Student: How does an antibody grip a small helical domain where greasy side chains lie among charges and exposed backbone? The target is a helix-turn-helix domain protein from Planctomyces sp. SH-PL14.

Target sequence: MNMKSIHQTPPATHADTHSAADLAKRIGISLRQVRRMDADGTLPQPVRFGKLKRWTRLSIDAWLAAGCPKRKPGKATTQSA

Starting Fv, numbered sequentially along each chain: VH: EVQLVESGGGLVQPGGSLRLSCATSGYSDSILSIHWVRQAPGKGLEWVASIWIFNGKTNYNQRFKGRFTISLDKSKRTAYLQMNSLRAEDTAVYYCASGSPFYFAYWGQGTLVTVSS VL: DIQMTQSPSSLSASVGDRVTITCRASQSVDRFGLDLLHWYQQKPGKAPKVLISYASRLHSGVPSRFSGSGSGTDFTLTISSLQPEDFATYYCQHSYSPPYTFGQGTKVEIK

Co-folded model of the target and the binder:
Amino acid sequence: MNMKSIHQTPPATHADTHSAADLAKRIGISLRQVRRMDADGTLPQPVRFGKLKRWTRLSIDAWLAAGCPKRKPGKATTQSA
Amino acid sequence: EVQLVESGGGLVQPGGSLRLSCATSGYSDSILSIHWVRQAPGKGLEWVASIWIFNGKTNYNQRFKGRFTISLDKSKRTAYLQMNSLRAEDTAVYYCASGSPFYFAYWGQGTLVTVSS
Amino acid sequence: DIQMTQSPSSLSASVGDRVTITCRASQSVDRFGLDLLHWYQQKPGKAPKVLISYASRLHSGVPSRFSGSGSGTDFTLTISSLQPEDFATYYCQHSYSPPYTFGQGTKVEIK
């Protein structure tokens, strides 16, 4: 059940990711605001560790540096490690 | 315990050049970018430039039209501001600033640049 | 570029007075329902320090007599009871997009 796909990107480690609470603390906004931003597509695509939803540090850093763009329809954000 | 320390200010003639340094120490996950902000004597704050640490992306105030260049040496944890073709109106205290991705929680004490004959 | 206009440019007031400083952005600085507008205090000869982030969030160690309000383009910094140590210049700044411009400043003088 834990086999990786043939061409998959290595998953980010837990240490290289933020929970929603970690992200709220890092940006300086409420956890409720982070959850709203995730639900409405403002945040980058999260990664999953089983049922847990997290954001890679790299995706958040890139998103901030790009001016916090909303996801565009039909365009996937690729996680990189 | 984050600290920002500017250096490299001094007296320079018009048309000259000067490189400022902003050394950072201490650790914070909120240090994502380094900014330069200047203040001419008796005047307000003016944002100059920024650099993002993770990818080196830069942004500039267009008022300085290619005369100023921001750069970063990650290994030394130091940002630089290269100032060329200096004019009398560039006389100011130059601060480096950082902190949250959206506001400046940390400021250095500033370094004075005087452009005069 | 987003222009930030503060009003007044200077004021003189007595200890205990309520002081109000306004800041107008030339376009909305709201992103994701969050106003990217911040207030700084600068005393003579010192670096600025942040008082308020995101229009209304008071920073740790800042006295509760300081407050911020507003949204979109119009913002207000209020000092509810002016104290002698509040003699300083106050700046608003947006962080919506580069250049991250400051208002021209409001100098507060104590009578």
């Amino acid at each position: 059940m834990n086999m990786k796909s043939i061409h998959q990107t290595p998953p980010a480690t837990h240490a290289d990711t933020h929970s929603a609470a970690d992200l709220a603390k890092r940006i300086g906004i409420s956890l409720r605001q982070v959850r709203r931003m995730d639900a409405d597509g403002t945040l980058p695509q999260p990664v999953r560790f089983g049922k847990l939803k997290r954001w890679t540090r790299l995706s958040i850093d890139a998103w901030l540096a790009a001016g916090c763009p909303k996801r565009k329809p039909g365009k996937a954000t690729t996680q990189s490690a | 315990e984050v600290q920002l320390v500017e250096s490299g200010g001094g007296l320079v003639q018009p048309g000259g050049s000067l490189r400022l340094s902003c050394a950072t120490s201490g650790y914070s996950d909120s240090i994502l970018s380094i900014h330069w902000v200047r203040q001419a004597p008796g005047k307000g704050l003016e944002w100059v430039a920024s650099i993002w640490i993770f990818n080196g992306k830069t942004n500039y105030n267009q008022r300085f039209k290619g005369r100023f260049t921001i750069s970063l040496d990650k290994s030394k944890r130091t940002a630089y501001l290269q100032m060329n073709s200096l004019r009398a109106e560039d006389t100011a205290v130059y601060y480096c600033a950082s902190g949250s991705p959206f506001y400046f929680a940390y400021w250095g004490q500033g370094t004075l640049v005087t452009v005069s004959s | 570029d987003i222009q930030m206009t503060q009003s007044p440019s200077s004021l003189s007031a007595s200890v205990g007075d309520r002081v109000t400083i306004t800041c107008r952005a030339s376009q909305s600085v709201d992103r994701f329902g969050l106003d990217l507008l911040h207030w700084y205090q600068q005393k003579p000869g010192k670096a600025p320090k942040v008082l308020i982030s995101y229009a209304s969030r008071l920073h740790s160690g800042v006295p509760s007599r300081f407050s911020g309000s507003g949204s979109g383009t119009d913002f207000t910094l209020t000092i509810s009871s002016l104290q002698p140590e509040d003699f300083a210049t106050y700046y608003c700044q947006h962080s919506y997009s580069p250049p991250y411009t400051f208002g021209q400043g409001t100098k507060v003088e104590i009578k």

Tutor: It has to cover the nonpolar patches while satisfying the polar groups beside them. All structures and binding effects here are computed predictions, not experimental findings.

Student: What happens with VH Phe54Leu, VH Ser100Asn and VL Arg57Tyr?

Tutor: Predicted binding is much weaker. Originally, VH Phe54 lies against target Leu58, Asp61, Ala62 and Ala65, VH Ser100 grazes target Ile27, and VL Arg57 hydrogen-bonds to the target's Gly28 backbone. The candidate has no reliable pose, so its contacts cannot explain the loss.

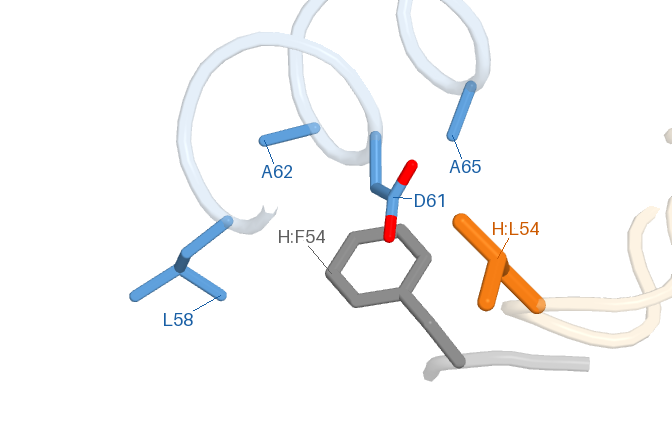
VH Phe54Leu near target Leu58, Asp61, Ala62 and Ala65, with the old side chain gray, the new one orange and target residues blue. These views use one predicted model apiece and draw its polar contacts as dashes; the text follows the consensus of the predictions, so the two can differ.

Student: And VH Ser30Asp, VH Pro101Glu and VL Tyr54Trp?

Tutor: Again predicted binding is far weaker, with no dependable pose. In the starting design, VH Ser30 brushes target Arg26, VH Pro101 rests on target Leu64, and VL Tyr54 meets the target's Ile29 and hydrogen-bonds to its Ile27 backbone. A charge beside leucine could be costly, but the mutations are not separated.

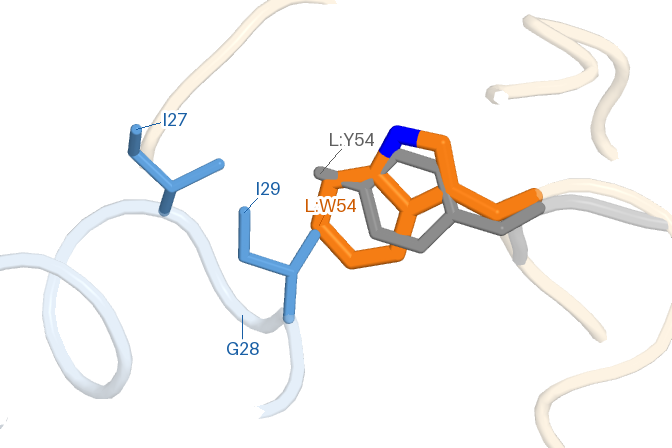
VL Tyr54Trp, laid onto the earlier design's pose, with target Ile27, Gly28 and Ile29.

Student: What about VL Phe32Ile alone?

Tutor: Predicted binding is stronger, making this the running best. In CDR-L1, isoleucine keeps phenylalanine's contacts with target Met37, Thr42, Trp63 and Cys68. This position's backbone hydrogen bond to target Gln33 goes, while VL Arg57 gains a bond to that residue. A compact, branched side chain may fit this largely nonpolar patch better.

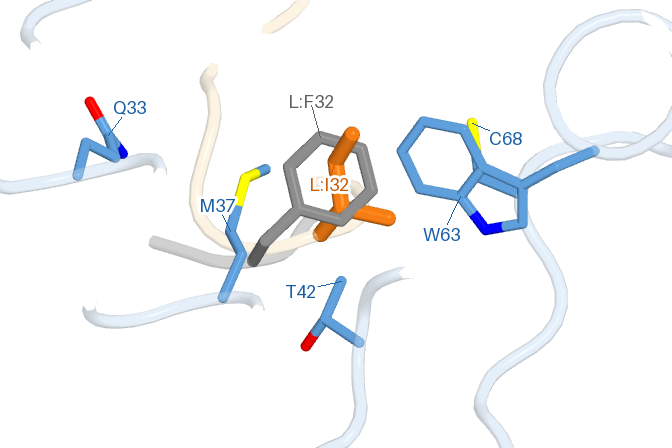
VL Phe32Ile with target Gln33, Met37, Thr42, Trp63 and Cys68.

Student: Suppose we add VH Leu32Asp, VH Tyr103Trp and VL Arg31Lys?

Tutor: The candidate has stronger predicted binding, and all three carry forward. Where VH Leu32 merely leaned on target Arg26, aspartate forms a salt bridge, albeit near the like-charged target Asp61. VH Trp103 only skims target Ile27. VL Lys31 gives up arginine's hydrogen bond to the target's Gly67 backbone, and VH Asp29 loses its backbone bond to target Arg26. The salt bridge plausibly outweighs these losses, but it is not isolated.

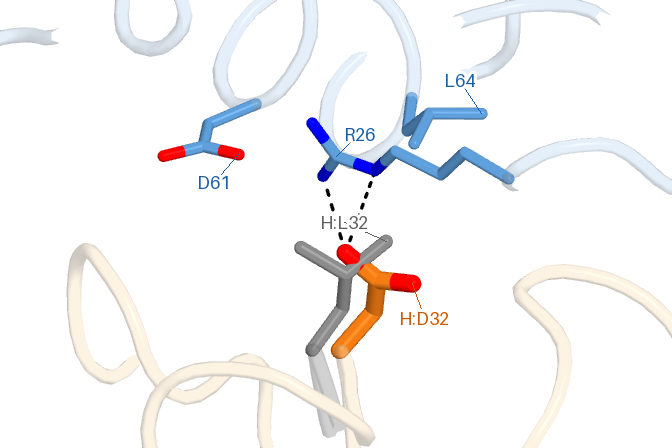
VH Leu32Asp with target Arg26, Asp61 and Leu64.

Student: How do VH Ser100Phe, VH Phe102Val and VL Arg57Met fare?

Tutor: They leave predicted binding much weaker and the pose uncertain. In the running best, VH Phe102 spans target Ile27, Leu64 and Cys68, and VL Arg57 hydrogen-bonds to the target's Gln33 and Gly28 backbone. Valine may be too short, and methionine cannot donate those bonds.

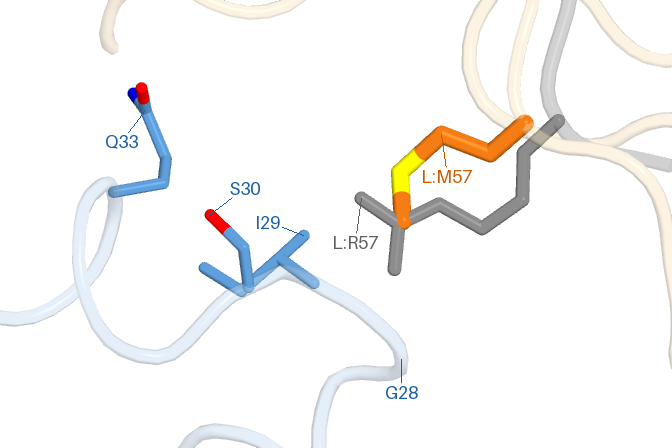
VL Arg57Met with target Gly28, Ile29, Ser30 and Gln33.

Student: What of VH Phe54Ser, VL Ile32Val and VL Tyr54Gly?

Tutor: Predicted binding is far weaker. VL Val32 keeps isoleucine's partners, but VH Ser54 loses target Leu58 and Ala62, retaining only Asp61. VL Gly54 abandons tyrosine's hydrogen bond and its packing along target Ile27 to Ile29, and VL Arg57 loses its bond to target Gly28. Removing both rings probably uncovers too much surface.

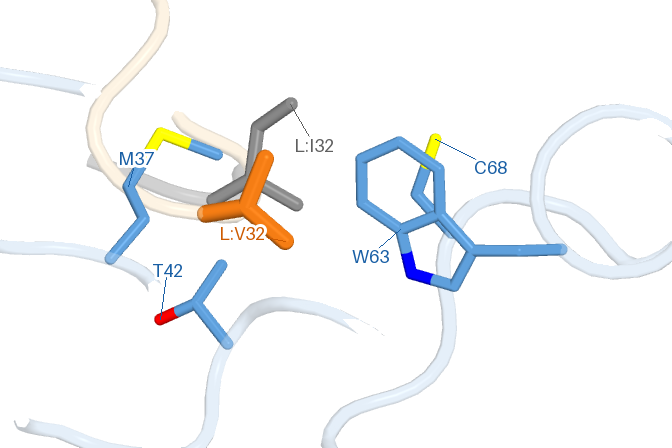
VL Ile32Val with target Met37, Thr42, Trp63 and Cys68.

Student: And VH Phe102Leu, VL Lys31Arg and VL Ile32Trp?

Tutor: This combination makes predicted binding much weaker. VH Leu102 holds none of phenylalanine's contacts, and VL Arg31 only brushes target Gly67. VL Trp32 gains a backbone bond to target Gln33 but loses target Trp63, perhaps being too bulky. VH Lys57 also loses its bond to the target's Ala65 backbone.

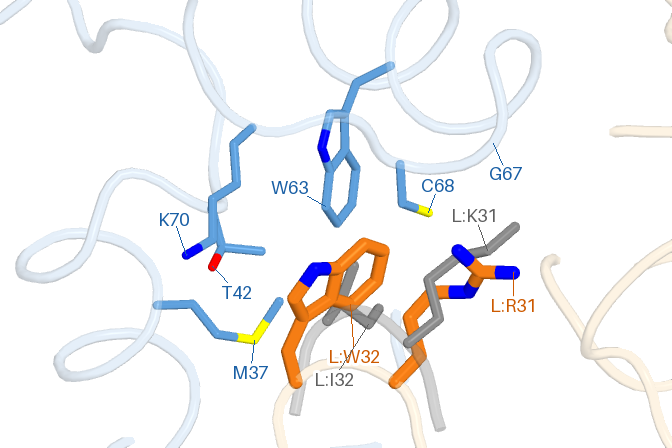
VL Ile32Trp and VL Lys31Arg with target Met37, Thr42, Trp63, Gly67 and Cys68.

Student: What does VH Ser100Phe do by itself?

Tutor: Predicted binding is weaker. Serine hardly reached target Ile27, whereas the ring lies against target Arg26, and VL Gly33 gains a backbone hydrogen bond to target Gln33. These added contacts do not explain the decline.

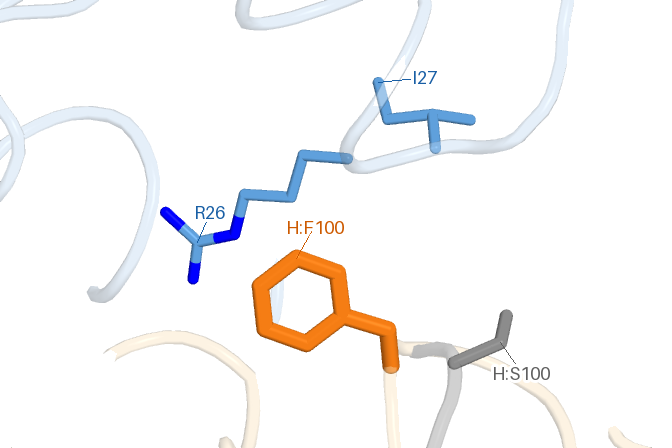
VH Ser100Phe with target Arg26 and Ile27.

Student: How about VH Asp29Glu, VL Ile32Ala and VL Tyr54Phe?

Tutor: The result is far weaker predicted binding. VH Glu29 drops aspartate's salt bridge with the target's Arg57. VL Ala32 gains a backbone bond to target Gln33 but packs only against target Thr42, probably underfilling the patch. VL Phe54 preserves the ring's packing but, lacking a hydroxyl, loses the bond to target Ile27. Any of these could contribute.

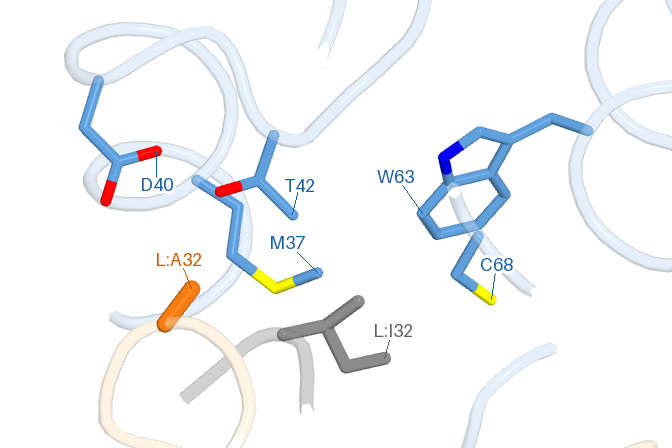
VL Ile32Ala with target Met37, Thr42, Trp63 and Cys68.

Student: What if VH Ser100Phe comes with VH Ile53Thr and VL His59Gln?

Tutor: Predicted binding is stronger, and this becomes the running best. In CDR-H3, VH Phe100 now covers target Arg26, Ile27 and Gly28, although VH Phe54 loses target Leu58 and Ala62. Neither companion position steadily touches the target, before or after. Since the ring alone lowers predicted binding, one or both companions may help indirectly, perhaps by repositioning the loops.

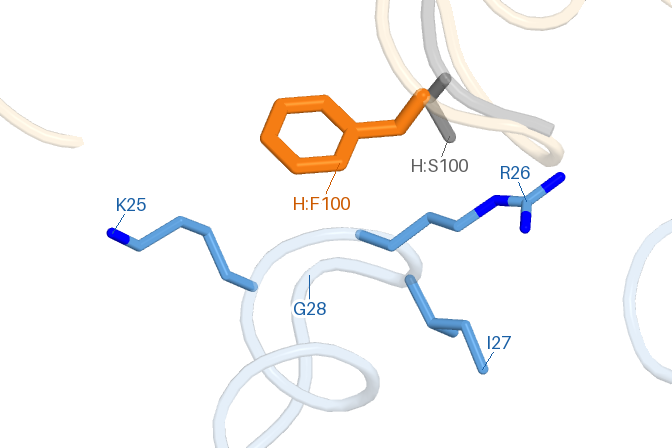
VH Ser100Phe with target Lys25, Arg26, Ile27 and Gly28.

Student: From there, what about VH Asp32Glu, VH Phe54Leu and VL Arg57Leu?

Tutor: Much weaker binding is predicted. VH Glu32 keeps the salt bridge to target Arg26 but sits near the like-charged target Asp61. VH Leu54 loses target Ala65. VL Leu57 gives up the hydrogen bond to target Gly28 and the packing on target Ile29. Keeping the charge pair apparently cannot offset the rest.

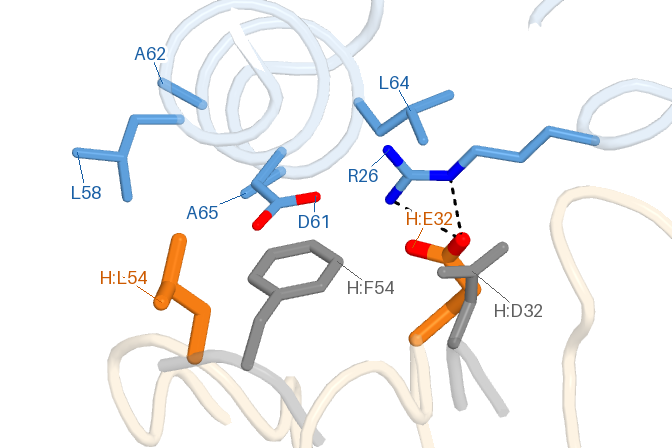
VH Phe54Leu and VH Asp32Glu with target Arg26, Asp61 and Ala65.

Student: And VH Trp52Tyr, VH Phe54Asp and VL Tyr54Thr?

Tutor: Predicted binding ends up far weaker. VH Tyr52 retains packing on target Leu64 and Ala65 and adds a bond to the Leu64 backbone. VH Asp54 bonds to the target's Ala62 backbone but brings negative charge beside target Asp61, while VL Thr54 loses steady contact. Repulsion and lost packing probably outweigh the new hydrogen bonds.

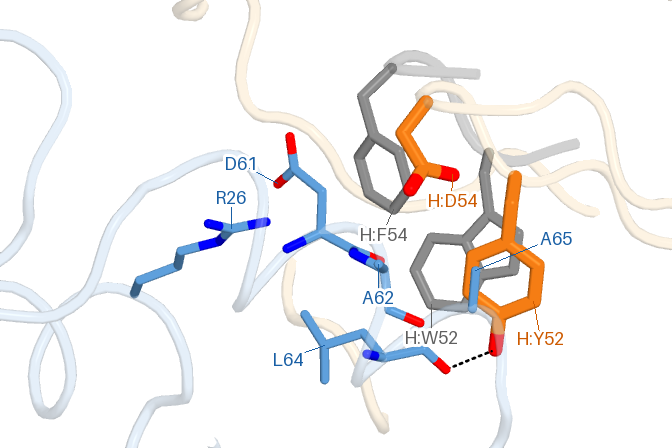
VH Phe54Asp and VH Trp52Tyr with target Asp61, Ala62, Leu64 and Ala65.

Student: What comes of VH Phe54Val, VH Asn55Asp and VH Phe100Val?

Tutor: Here predicted binding is much weaker. VH Val54 keeps target Asp61 but loses Ala65, which VH Asp55 only grazes, as asparagine did. VH Val100 has no lasting contact, and VH Phe102 slips off target Ile27. Valine seems too short to stand in for these rings.

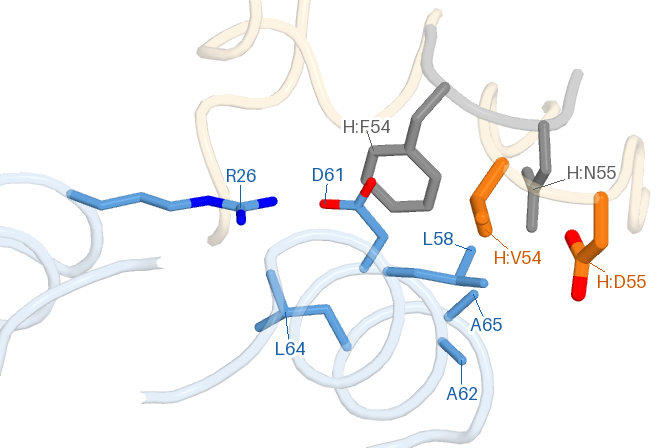
VH Phe54Val and VH Asn55Asp with target Asp61, Ala62 and Ala65.

Student: How do VH Phe54Met, VL Lys31Gly and VL Leu34Gly compare?

Tutor: They give far weaker predicted binding and no trustworthy pose. Beforehand, VL Leu34 rests on target Ile29 and VL Lys31 skims target Gly67 and Cys68. The glycines remove those side chains and may loosen CDR-L1, so methionine's own effect is unknown.

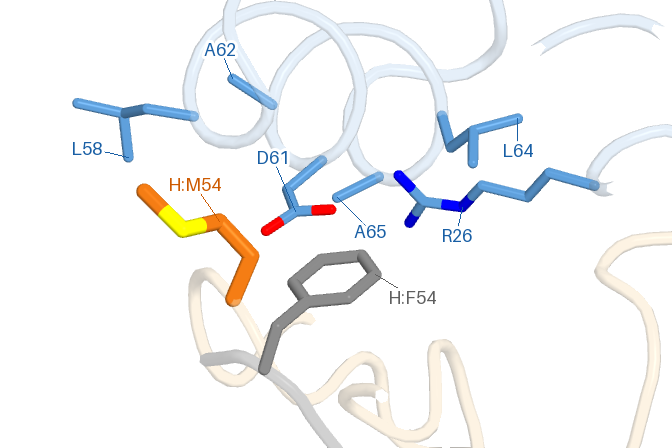
VH Phe54Met with target Leu58, Asp61, Ala62 and Ala65.

Student: And VH Ala105Glu?

Tutor: Predicted binding is weaker. Neither side chain at this CDR-H3 position makes steady target contact, and VH Trp103 actually gains packing on target Gly28. The contacts leave the loss unexplained.

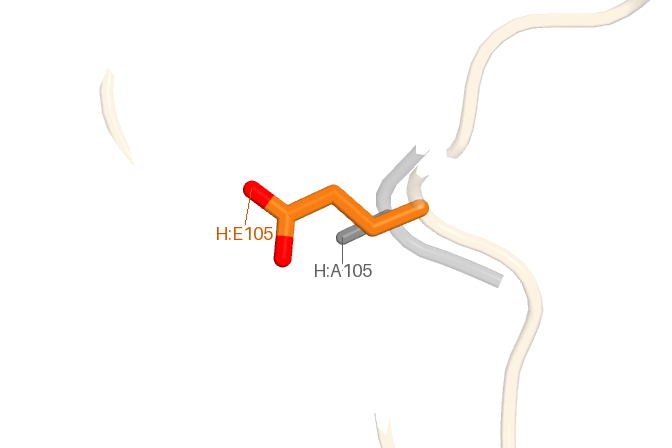
VH Ala105Glu, with no target residue close enough to be drawn.

Student: Which design is best overall?

Tutor: The one carrying VH Leu32Asp, Ile53Thr, Ser100Phe and Tyr103Trp with VL Arg31Lys, Phe32Ile and His59Gln. Its predicted binding is much stronger than the starting design's, and its interface is confidently modelled.

Final sequence: VH: EVQLVESGGGLVQPGGSLRLSCATSGYSDSIDSIHWVRQAPGKGLEWVASIWTFNGKTNYNQRFKGRFTISLDKSKRTAYLQMNSLRAEDTAVYYCASGFPFWFAYWGQGTLVTVSS VL: DIQMTQSPSSLSASVGDRVTITCRASQSVDKIGLDLLHWYQQKPGKAPKVLISYASRLQSGVPSRFSGSGSGTDFTLTISSLQPEDFATYYCQHSYSPPYTFGQGTKVEIK

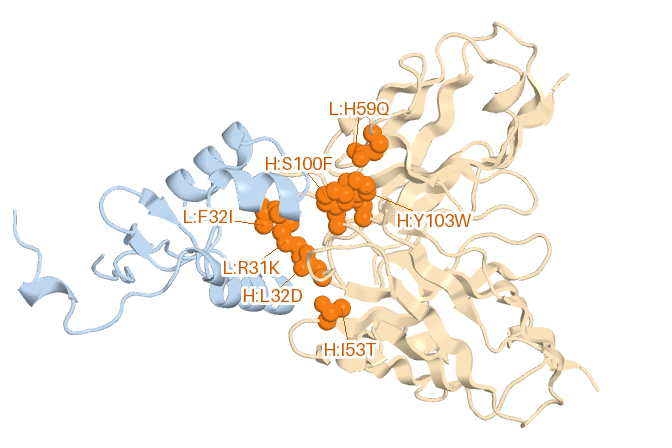
The final complex, target pale blue and binder pale orange, with side chains that differ from the start as orange spheres.

Student: So what does this target want?

Tutor: The predictions favor a branched hydrophobe at VL Ile32 against target Met37, Thr42, Trp63 and Cys68, the only gain traced to one mutation. They favor an acid at VH Asp32 facing target Arg26, rings at VH Trp52 and Phe54 along the helix bearing target Ala65, and VH Phe102 across target Ile27, Leu64 and Cys68. VH Pro101 and VL Leu34 add nonpolar packing, while VL Tyr54, VL Arg57 and VH Lys57 donate hydrogen bonds to the target's backbone. VH Phe100 is favored only alongside its companion mutations.

The predictions discourage shrinking the contact rings, removing the VL hydrogen-bond donors, or putting an acid at VH position 54 beside target Asp61. Those warnings come from combined mutations, so each remains an inference.